The target is a phage capsid protein from Loigolactobacillus.

Target sequence: MIKTIDQDLFDTLFKISTVLGYDTFDVRPPSSTAYPFVQIGDVHVTPRATKNVLVGSSFITIELFGDHTQRKLLSDMMGAIFMAAVNLRQLQGYRVAANISASSSRMSKDTSVPNTILWHGVIDLEYRIL

Starting nanobody, numbered sequentially along the chain: QVQLQESGGGLVQAGGSLRLSCAGSGRMTDILRTAWFRQAPGKEREFVSSIDYDGSSTVYRDSVKGRFTIARDNAANAVYLQMNSLKPEDTAVYYCAALDMITYYLYWGQGTQVTVSS

Folding the sequences together gives this model.
């Protein structure tokens, strides 16, 4: 069966993250899961019409989580994933190109748990179907 | 450009062992990590194990830890997966994948069938 673009994009980024050696999940894992880890988020497709061709963009968010000792490690992981994602041109069934100017990465401290500091990374990516 | 060829699959009884090989050719010096994935009929391809270019970092899926061992031989441009204590749920086509360290392109082999009978 031919995958949809959103499934193919999700699967491809998931595989890349796992090959990079990262503990990777499609949903938020159990609270007992060791840091650091990566969560590949849902793909969102937004159609755009042109004069003669209907085209679309696919958006995906990737989240990373680390404990208080892992800021540098998480930053390195985000860099590796972002580089892989922006260079990605070929999925299993689709050709794509990242829109780098519409893509971003950020890291923030999460202090919502008392006496605990966690690092949270977010990568937002936009792809065009070619 | 990298080409990958898997071998070593076959039919084995539960509790048995197999050793898979992934032979690479082309620009193998540009490969950051090599990985094994597997795909059972009607299921998605799933991660099994990976090893970095110098062998210092290995990762295993939880269900194979202690039973499978990944290793590399740089002189032969090969990566191996030693599979011990095989179970029927290990039955799948096993694929080798290689991640380019510059472009992050993921090269794939053609796969080798592993069948574990009870």
């Amino acid at each position: 069966m031919i995958k949809t673009i959103d499934q193919d994009l999700f699967d491809t980024l998931f595989k890349i993250s796992t090959v990079l050696g990262y503990d990777t999940f499609d949903v938020r894992p159990p609270s007992s899961t060791a840091y650091p880890f990566v969560q590949i988020g849902d793909v969102h497709v937004t159609p755009r019409a042109t004069k003669n061709v209907l085209v679309g963009s696919s958006f995906i968010t990737i989240e990373l989580f680390g404990d208080h000792t892992q800021r540098k490690l998480l930053s390195d992981m985000m860099g590796a994933i972002f580089m892989a994602a922006v260079n990605l041109r070929q999925l299993q069934g689709y050709r794509v190109a990242a829109n780098i100017s519409a893509s971003s990465s950020r890291m923030s401290k999460d202090t919502s748990v008392p006496n605990t500091i966690l690092w949270h990374g977010v990568i937002d990516l936009e792809y065009r179907i070619l | 450009q990298v080409q990958l060829q898997e071998s070593g699959g076959g039919l084995v009884q539960a509790g048995g062992s197999l050793r898979l090989s992934c032979a690479g050719s082309g620009r193998m010096t540009d490969i950051l990590r090599t990985a094994w994935f597997r795909q059972a009929p009607g299921k998605e391809r799933e991660f099994v194990s990976s090893i970095d270019y110098d062998g210092s970092s290995t990762v295993y899926r939880d269900s194979v830890k202690g039973r499978f061992t990944i290793a590399r031989d740089n002189a032969a441009n090969a990566v191996y997966l030693q599979m011990n204590s095989l179970k029927p749920e290990d039955t799948a086509v096993y694929y080798c994948a290689a991640l380019d360290m510059i472009t992050y392109y993921l090269y794939w082999g053609q796969g080798t069938q592993v069948t574990v009978s009870s």

The effect of each sequence change is inferred from prediction, with structures and outcomes alike computed rather than measured.

## Mutant 1: L32Y/L106D

In silico, L32Y/L106D should sharply lower affinity for the target. In the starting binder, L32 of CDR1 only grazes target L20, while L106 of CDR3 packs against target V19. The mutant has no reliable pose. Placing a carboxylate against valine is plausibly costly, although the tyrosine may also contribute. The starting sequence remains the working design.

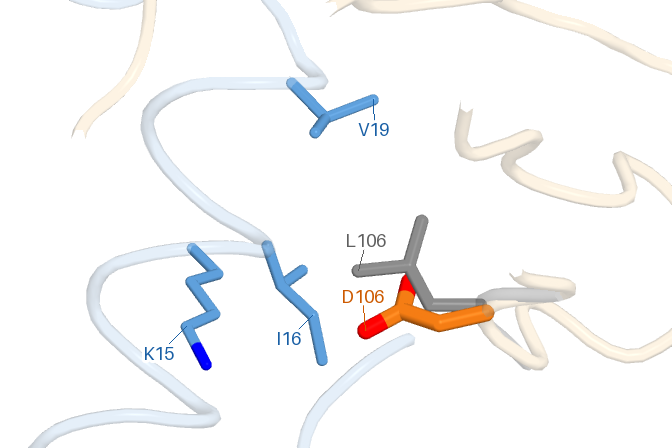
L106D near target K15, I16 and V19, with the mutant overlaid on the earlier pose (old side chain gray, new orange, target residues blue). Here and below, any dashes link polar atoms that lie close in one sampled model; the text follows the consensus of the predictions, so the two can differ.

## Mutant 2: R33I/S50F

In the model, R33I/S50F renders the binder far less sticky toward the target. Binder R33, in CDR1, lies against target V19 and L20 and hydrogen-bonds to the V19 backbone, while S50, in CDR2, skims target T18, V19 and G21. Isoleucine cannot supply that bond, and phenylalanine may be too bulky so near the helix. No dependable pose emerges, and neither substitution is kept.

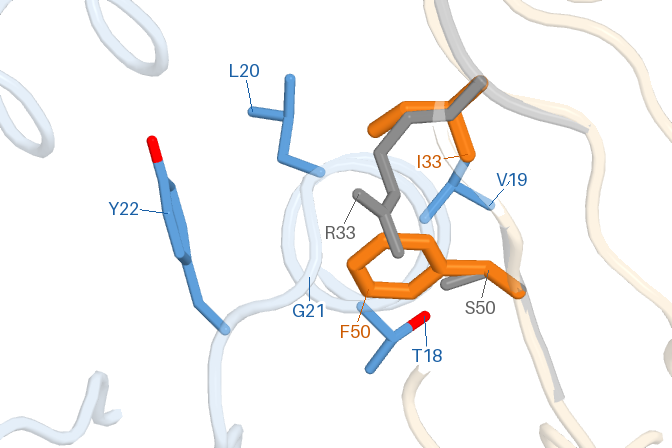
R33I/S50F overlaid on the earlier pose, with target T18, V19, L20, G21 and Y22.

## Mutant 3: S50L/Y104I

The binder bearing S50L/Y104I is predicted to fall far short of the working design. Position 50 again receives a larger hydrophobic side chain, and CDR3 loses the Y104 ring that rests on target M83 and A84. Crowding at the first site or reduced coverage at the second could be responsible, but the mutant cannot be placed with confidence. Both are discarded.

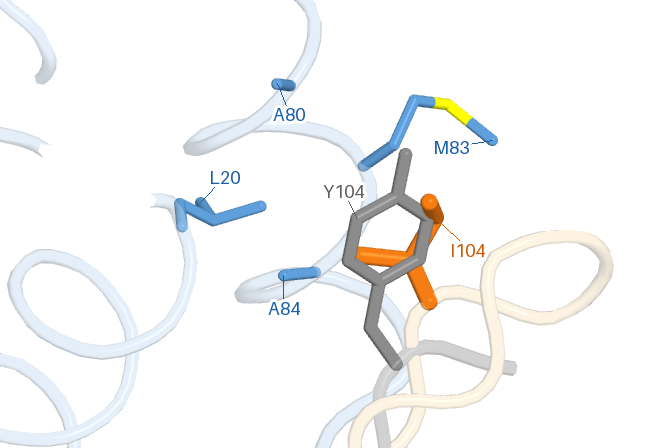
Y104I with target L20, A80, M83 and A84.

## Mutant 4: T103D

Predicted binding to the target under T103D is improved. In CDR3, the threonine only brushes target N87, whereas the aspartate lightly touches N87, L88 and R89, and the neighbouring binder Y104 gains packing against N87. A negative charge near target R89 may help, although no salt bridge appears. T103D enters the working design.

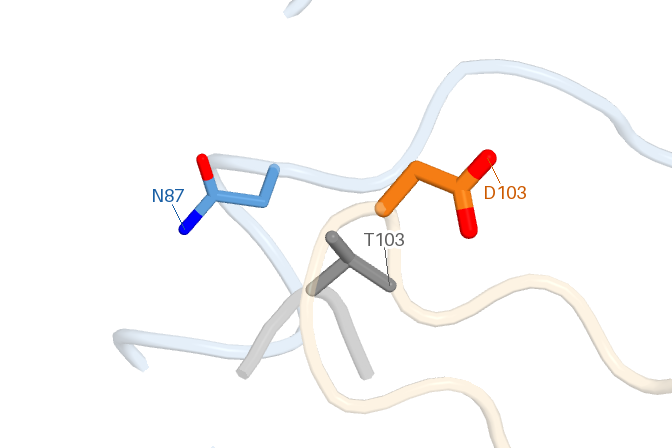
T103D beside target N87.

## Mutant 5: D103Q

D103Q likely makes the nanobody a looser binder than the working design. Glutamine makes the same glancing contacts with target N87, L88 and R89 as aspartate, so the contacts do not explain the decline. It is consistent with a benefit from negative charge in this background, and D103 stays.

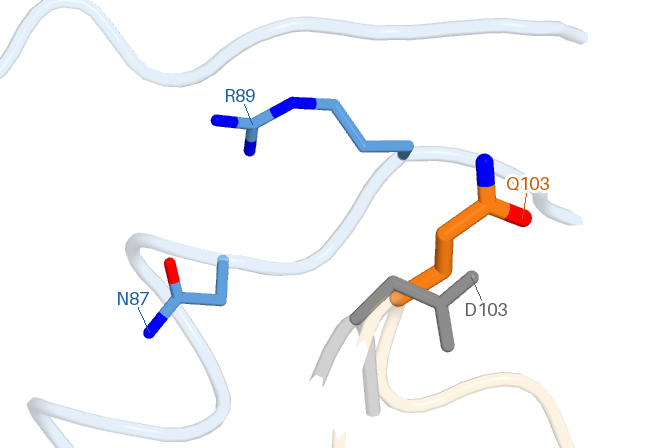
D103Q with target N87 and R89.

## Mutant 6: D103H/Y104N

Introducing D103H/Y104N into the binder greatly lowers its predicted affinity, and the pose shifts. Binder H103 merely grazes target Q92. N104 gives up the tyrosine's packing on target M83, A84 and N87 and instead makes a backbone hydrogen bond with target K15. Binder A35 and F37 lose target V19, and binder F47 slides from target T18 to G21. The ring may help hold the binder in register, although this pair does not isolate it. The working design is unchanged.

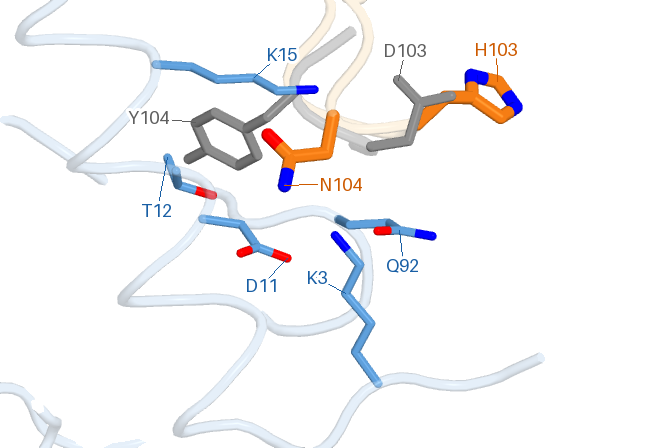
Y104N/D103H, with the old binder overlaid on the new pose, and target K3, D11, T12, K15 and Q92.

## Mutant 7: Y105Q

In silico, Y105Q should leave affinity about the same. The CDR3 tyrosine packs on target Q90, whereas glutamine lies against target L88 and R89 and hydrogen-bonds to the backbone of N87, R89 and Q90. Binder R33 also gains a bond to the target L20 backbone. However, binder S50 loses the bond it makes to the target V19 backbone in the working design, and binder L99 loses target I16 and V19. The gains and losses appear to cancel, and Y105 is retained.

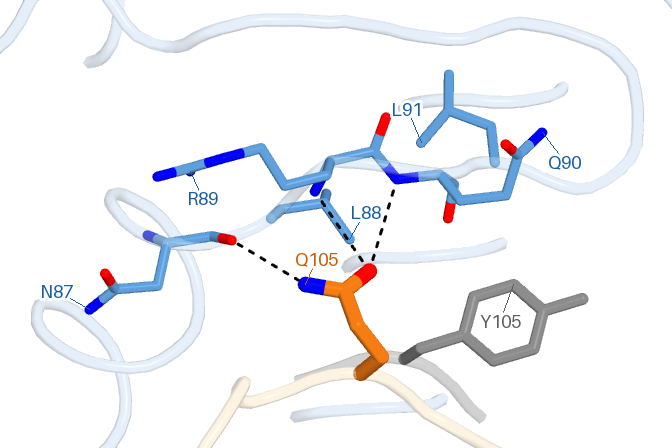
Y105Q with target N87, L88, R89, Q90 and L91.

## Mutant 8: I31F/I102R/Y105Q/L106I

As modelled, I31F/I102R/Y105Q/L106I renders the binder much less sticky. Position 31, in CDR1, has no lasting target contact with either side chain, and R102, in CDR3, loses the isoleucine's slight touch on target N87. Binder Q105 now only skims target N87 through Q90, while I106 extends the leucine's packing from target K15 to I16 and V19 as well. Binder S50 and L99 again lose their hold on target V19. No single cause can be assigned, and the set is dropped.

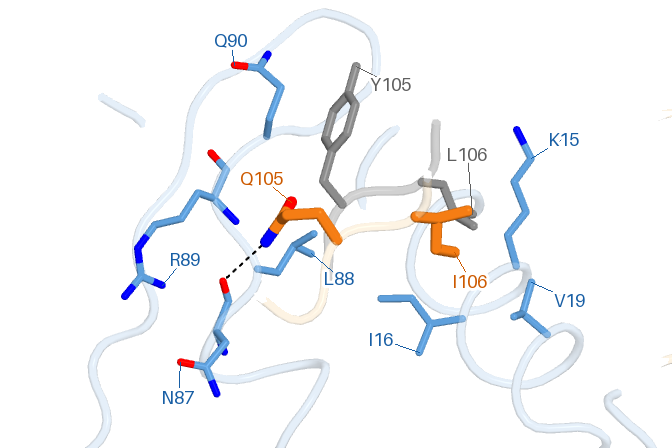
L106I and Y105Q with target K15, I16, V19, N87, L88, R89 and Q90.

## Mutant 9: Y105R

The binder bearing Y105R underperforms the working design in prediction. Arginine forfeits the packing on target Q90 and finds no stable partner. As with glutamine, the bond from binder S50 to target V19 disappears, along with the packing of binder L99 on target I16 and V19. This time nothing compensates, which may explain the different outcome. Y105 stays.

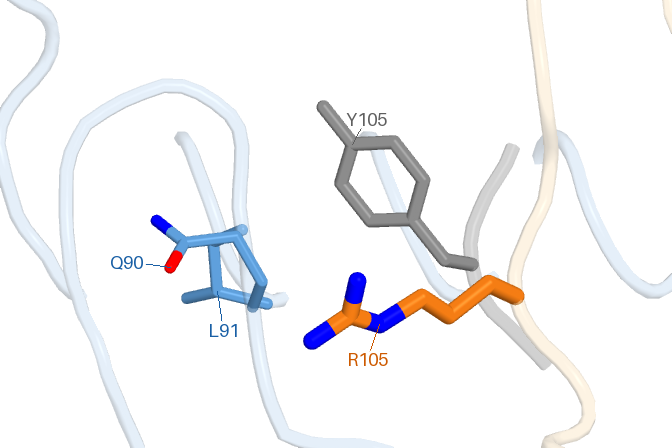
Y105R near target Q90 and L91.

## Mutant 10: S50T/L106I

Binding under S50T/L106I is predicted to improve. Binder T50 preserves the serine's hydrogen bond to the target V19 backbone and adds packing on that residue. Binder I106 keeps target K15 and gains I16, which binder L99 relinquishes. Threonine plausibly fits because it adds only a methyl group and retains the hydroxyl that phenylalanine and leucine lack. The two contributions cannot be separated, and both substitutions are carried forward.

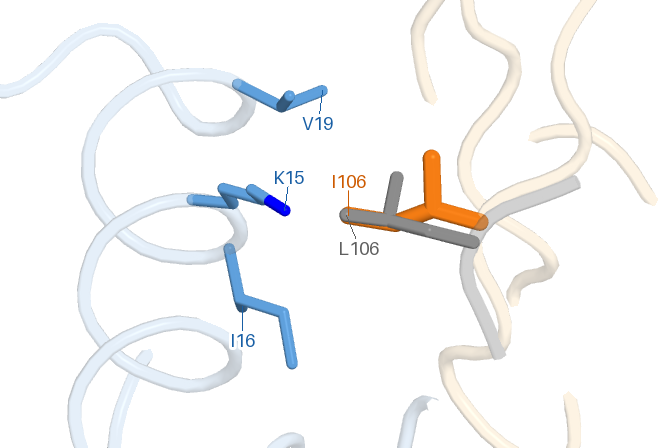
L106I with target K15, I16 and V19.

## Mutant 11: D52K/L99I/D103Q/I106L

D52K/L99I/D103Q/I106L likely makes the nanobody a tighter binder than the working design. Position 52, in CDR2, has no persistent target contact before or after. In CDR3, I99 packs on target V19 and L20 as leucine did, Q103 advances from light contact to a backbone hydrogen bond with target N87, and the restored L106 moves from target K15 and I16 to V19.

The surrounding contacts also rearrange. Binder R33 transfers its hydrogen bond from the backbone of target V19 to that of L20, while framework F37 gains target K15 and framework E44 forms a salt bridge with target K3. Binder Y104 and Y105 release target N87 and Q90, respectively. Since D103Q alone is unfavourable, it is either tolerated or useful only in this new context. All four substitutions join the working design.

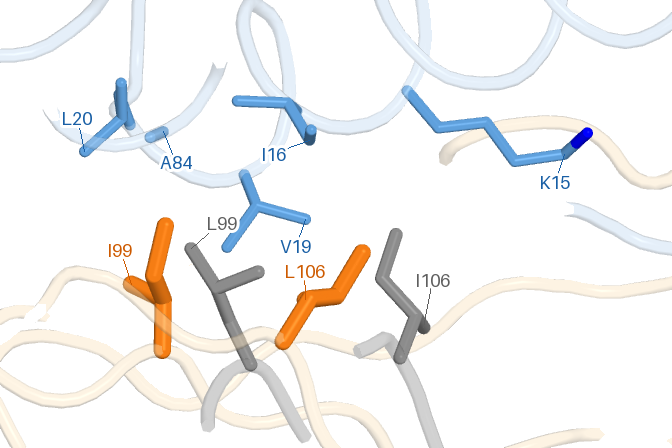
L99I and I106L with target K15, I16, V19, L20 and A84.

## Mutant 12: I99G/Q103N/Y104P/L106E

Introducing I99G/Q103N/Y104P/L106E severely lowers computed affinity, and no credible pose remains. Glycine removes the side chain covering target V19 and L20, proline replaces the ring spanning target L20, A80, M83 and A84, and glutamate puts a charge where leucine meets target V19. Asparagine shortens the residue bonded to target N87. Stripping so much hydrophobic surface from CDR3 is a likely cause, and none of the four is kept.

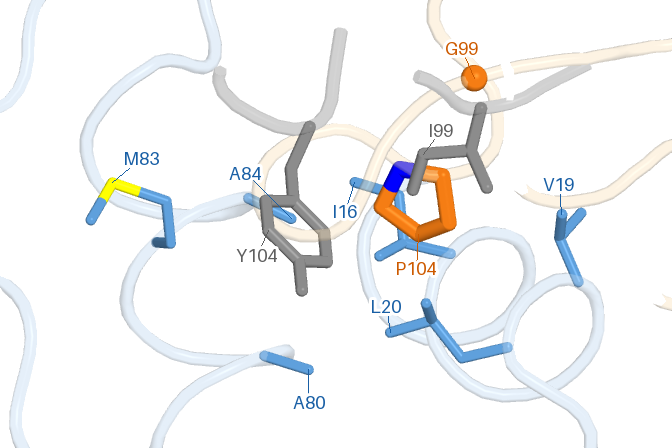
Y104P and I99G overlaid on the earlier pose, with target I16, V19, L20, A80, M83 and A84.

## Mutant 13: A35P/Q103M

In silico, A35P/Q103M should weaken binding drastically. Binder A35, at the end of CDR1, packs on target V19, and Q103 makes the backbone hydrogen bond with target N87. Proline lacks an amide hydrogen and could distort the strand around position 35, but without a trustworthy pose its effect cannot be distinguished from that of methionine. Both are set aside.

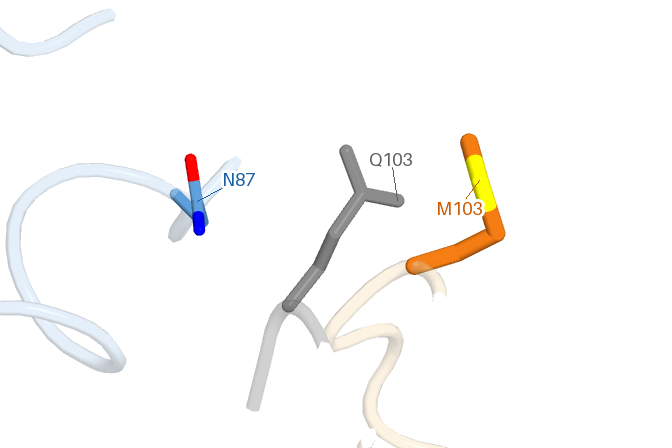
Q103M overlaid on the earlier pose, beside target N87.

## Mutant 14: R33Y/L106V

In the model, R33Y/L106V leaves the binder far less sticky and displaces it. Binder Y33 still packs on target L20 but lacks the arginine's backbone bond and its contact with V19. The shorter V106 only brushes target I16 and V19. Binder F37 trades target K15 for T18, and binder E44 leaves both its salt bridge with target K3 and the like charge of target D11. New packing of binder F47 on target G21 and Y104 on N87 apparently cannot offset the weaker hold on V19. The pair is not adopted.

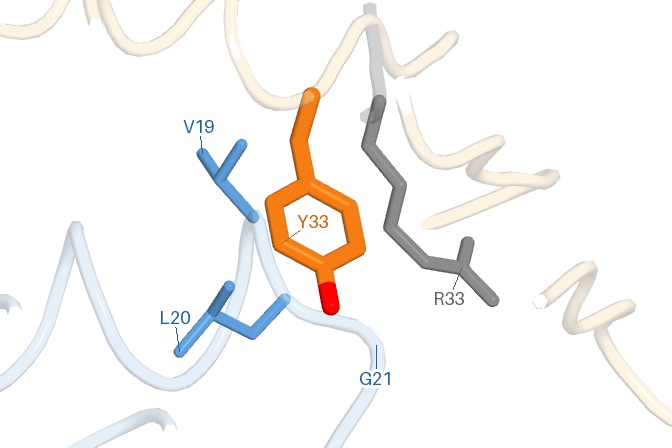
R33Y with target V19, L20 and G21.

## Mutant 15: I99L

The binder bearing I99L is predicted to perform far below the working design. Leucine keeps target V19 and L20 and adds I16, and binder Y105 regains target Q90. Yet binder R33 loses its bond to the target L20 backbone, and binder E44 moves away from target K3 and D11. The β-branched isoleucine may seat the binder so that these polar bonds can form. This reversion suggests that L99I contributes to the gain in mutant 11, and I99 stays.

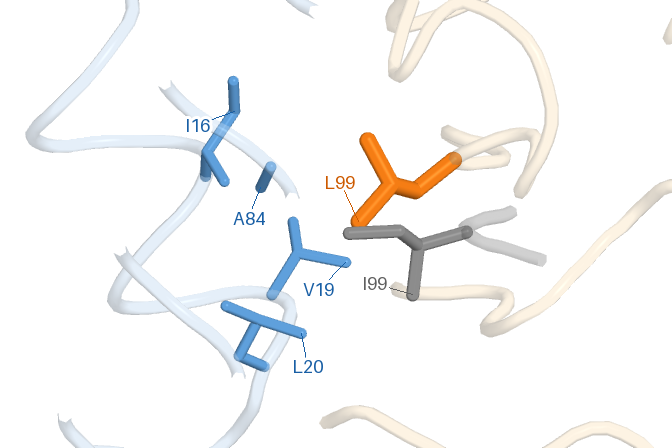
I99L with target I16, V19, L20 and A84.

## Mutant 16: V59Q/I99Y/Y104E/L106V

Predicted binding under V59Q/I99Y/Y104E/L106V is heavily impaired, with no convincing pose. The CDR2 valine that packs on target G21 becomes polar, and the two aliphatic residues on target V19 change size, growing at position 99 and shrinking at 106. The ring at binder position 104 gives way to a charge. Any of these could disturb the hydrophobic fit, and all are discarded.

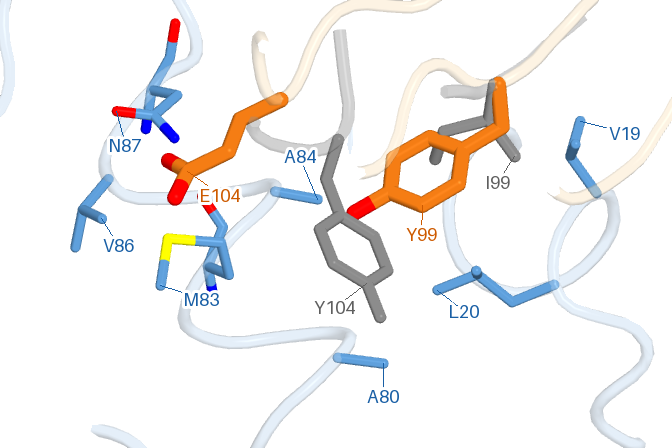
Y104E and I99Y overlaid on the earlier pose, with target V19, L20, A80, M83, A84, V86 and N87.

## Mutant 17: Y104E

Y104E likely makes the nanobody a much looser binder, and it too yields no reliable pose. The tyrosine covers target L20, A80, M83 and A84, a nonpolar patch spanning two helices. Glutamate would offer less packing surface and would have to shed water without a positive partner in that patch. This substitution alone suffices to undo the modelled interface, so Y104 is retained.

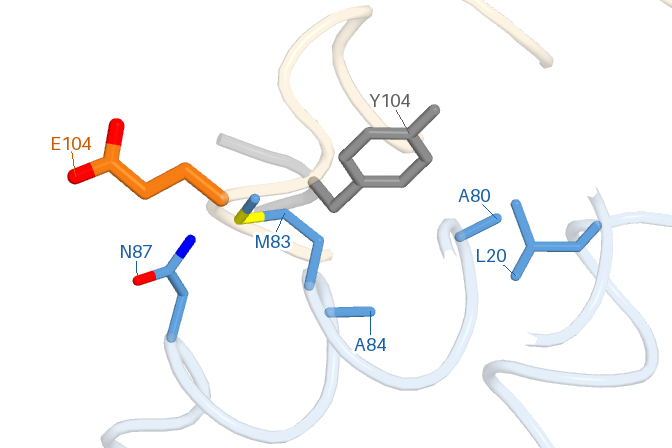
Y104E overlaid on the earlier pose, with target L20, A80, M83, A84 and N87.

## The final design and the target's preferences

The best design is mutant 11, which differs from the start by S50T/D52K/L99I/T103Q. It is predicted to bind far better than the starting nanobody, and its interface is modelled with confidence.

Final sequence: QVQLQESGGGLVQAGGSLRLSCAGSGRMTDILRTAWFRQAPGKEREFVSTIKYDGSSTVYRDSVKGRFTIARDNAANAVYLQMNSLKPEDTAVYYCAAIDMIQYYLYWGQGTQVTVSS

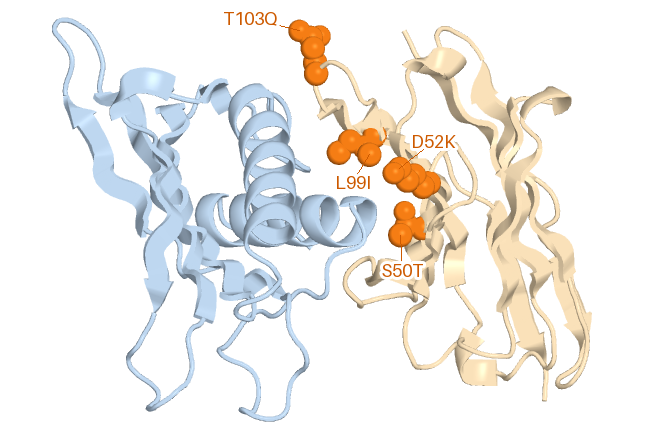
The whole final complex, with the target pale blue, the binder pale orange and side chains that differ from the start as orange spheres.

The predictions favour a close hydrophobic fit around the target helix bearing K15, T18, V19 and L20. Target V19 is central, surrounded by binder R33, A35, F37, I99 and L106. In the final background, position 99 prefers isoleucine even to leucine, while position 106 appears to accept either. Binder Y104 extends the interface to target A80, M83 and A84, and every mutant lacking that ring fares much worse. Framework F47 and W108 pack on target T18 and K15, respectively, although neither is varied.

The favoured polar contacts lie around this core: R33 bonded to the target L20 backbone, a small hydroxyl residue at binder position 50 bonded to the V19 backbone, and E44 paired with target K3. Near target N87, binder position 103 takes aspartate or glutamine depending on its background, and position 105 tolerates glutamine in place of tyrosine.

The predictions most clearly disfavour glutamate at binder position 104, leucine at 99 in the final background, and arginine at 105. On the weaker evidence of combined substitutions, they also argue against acidic or smaller residues at 106, bulky ones at 50, proline at 35 and the loss of R33.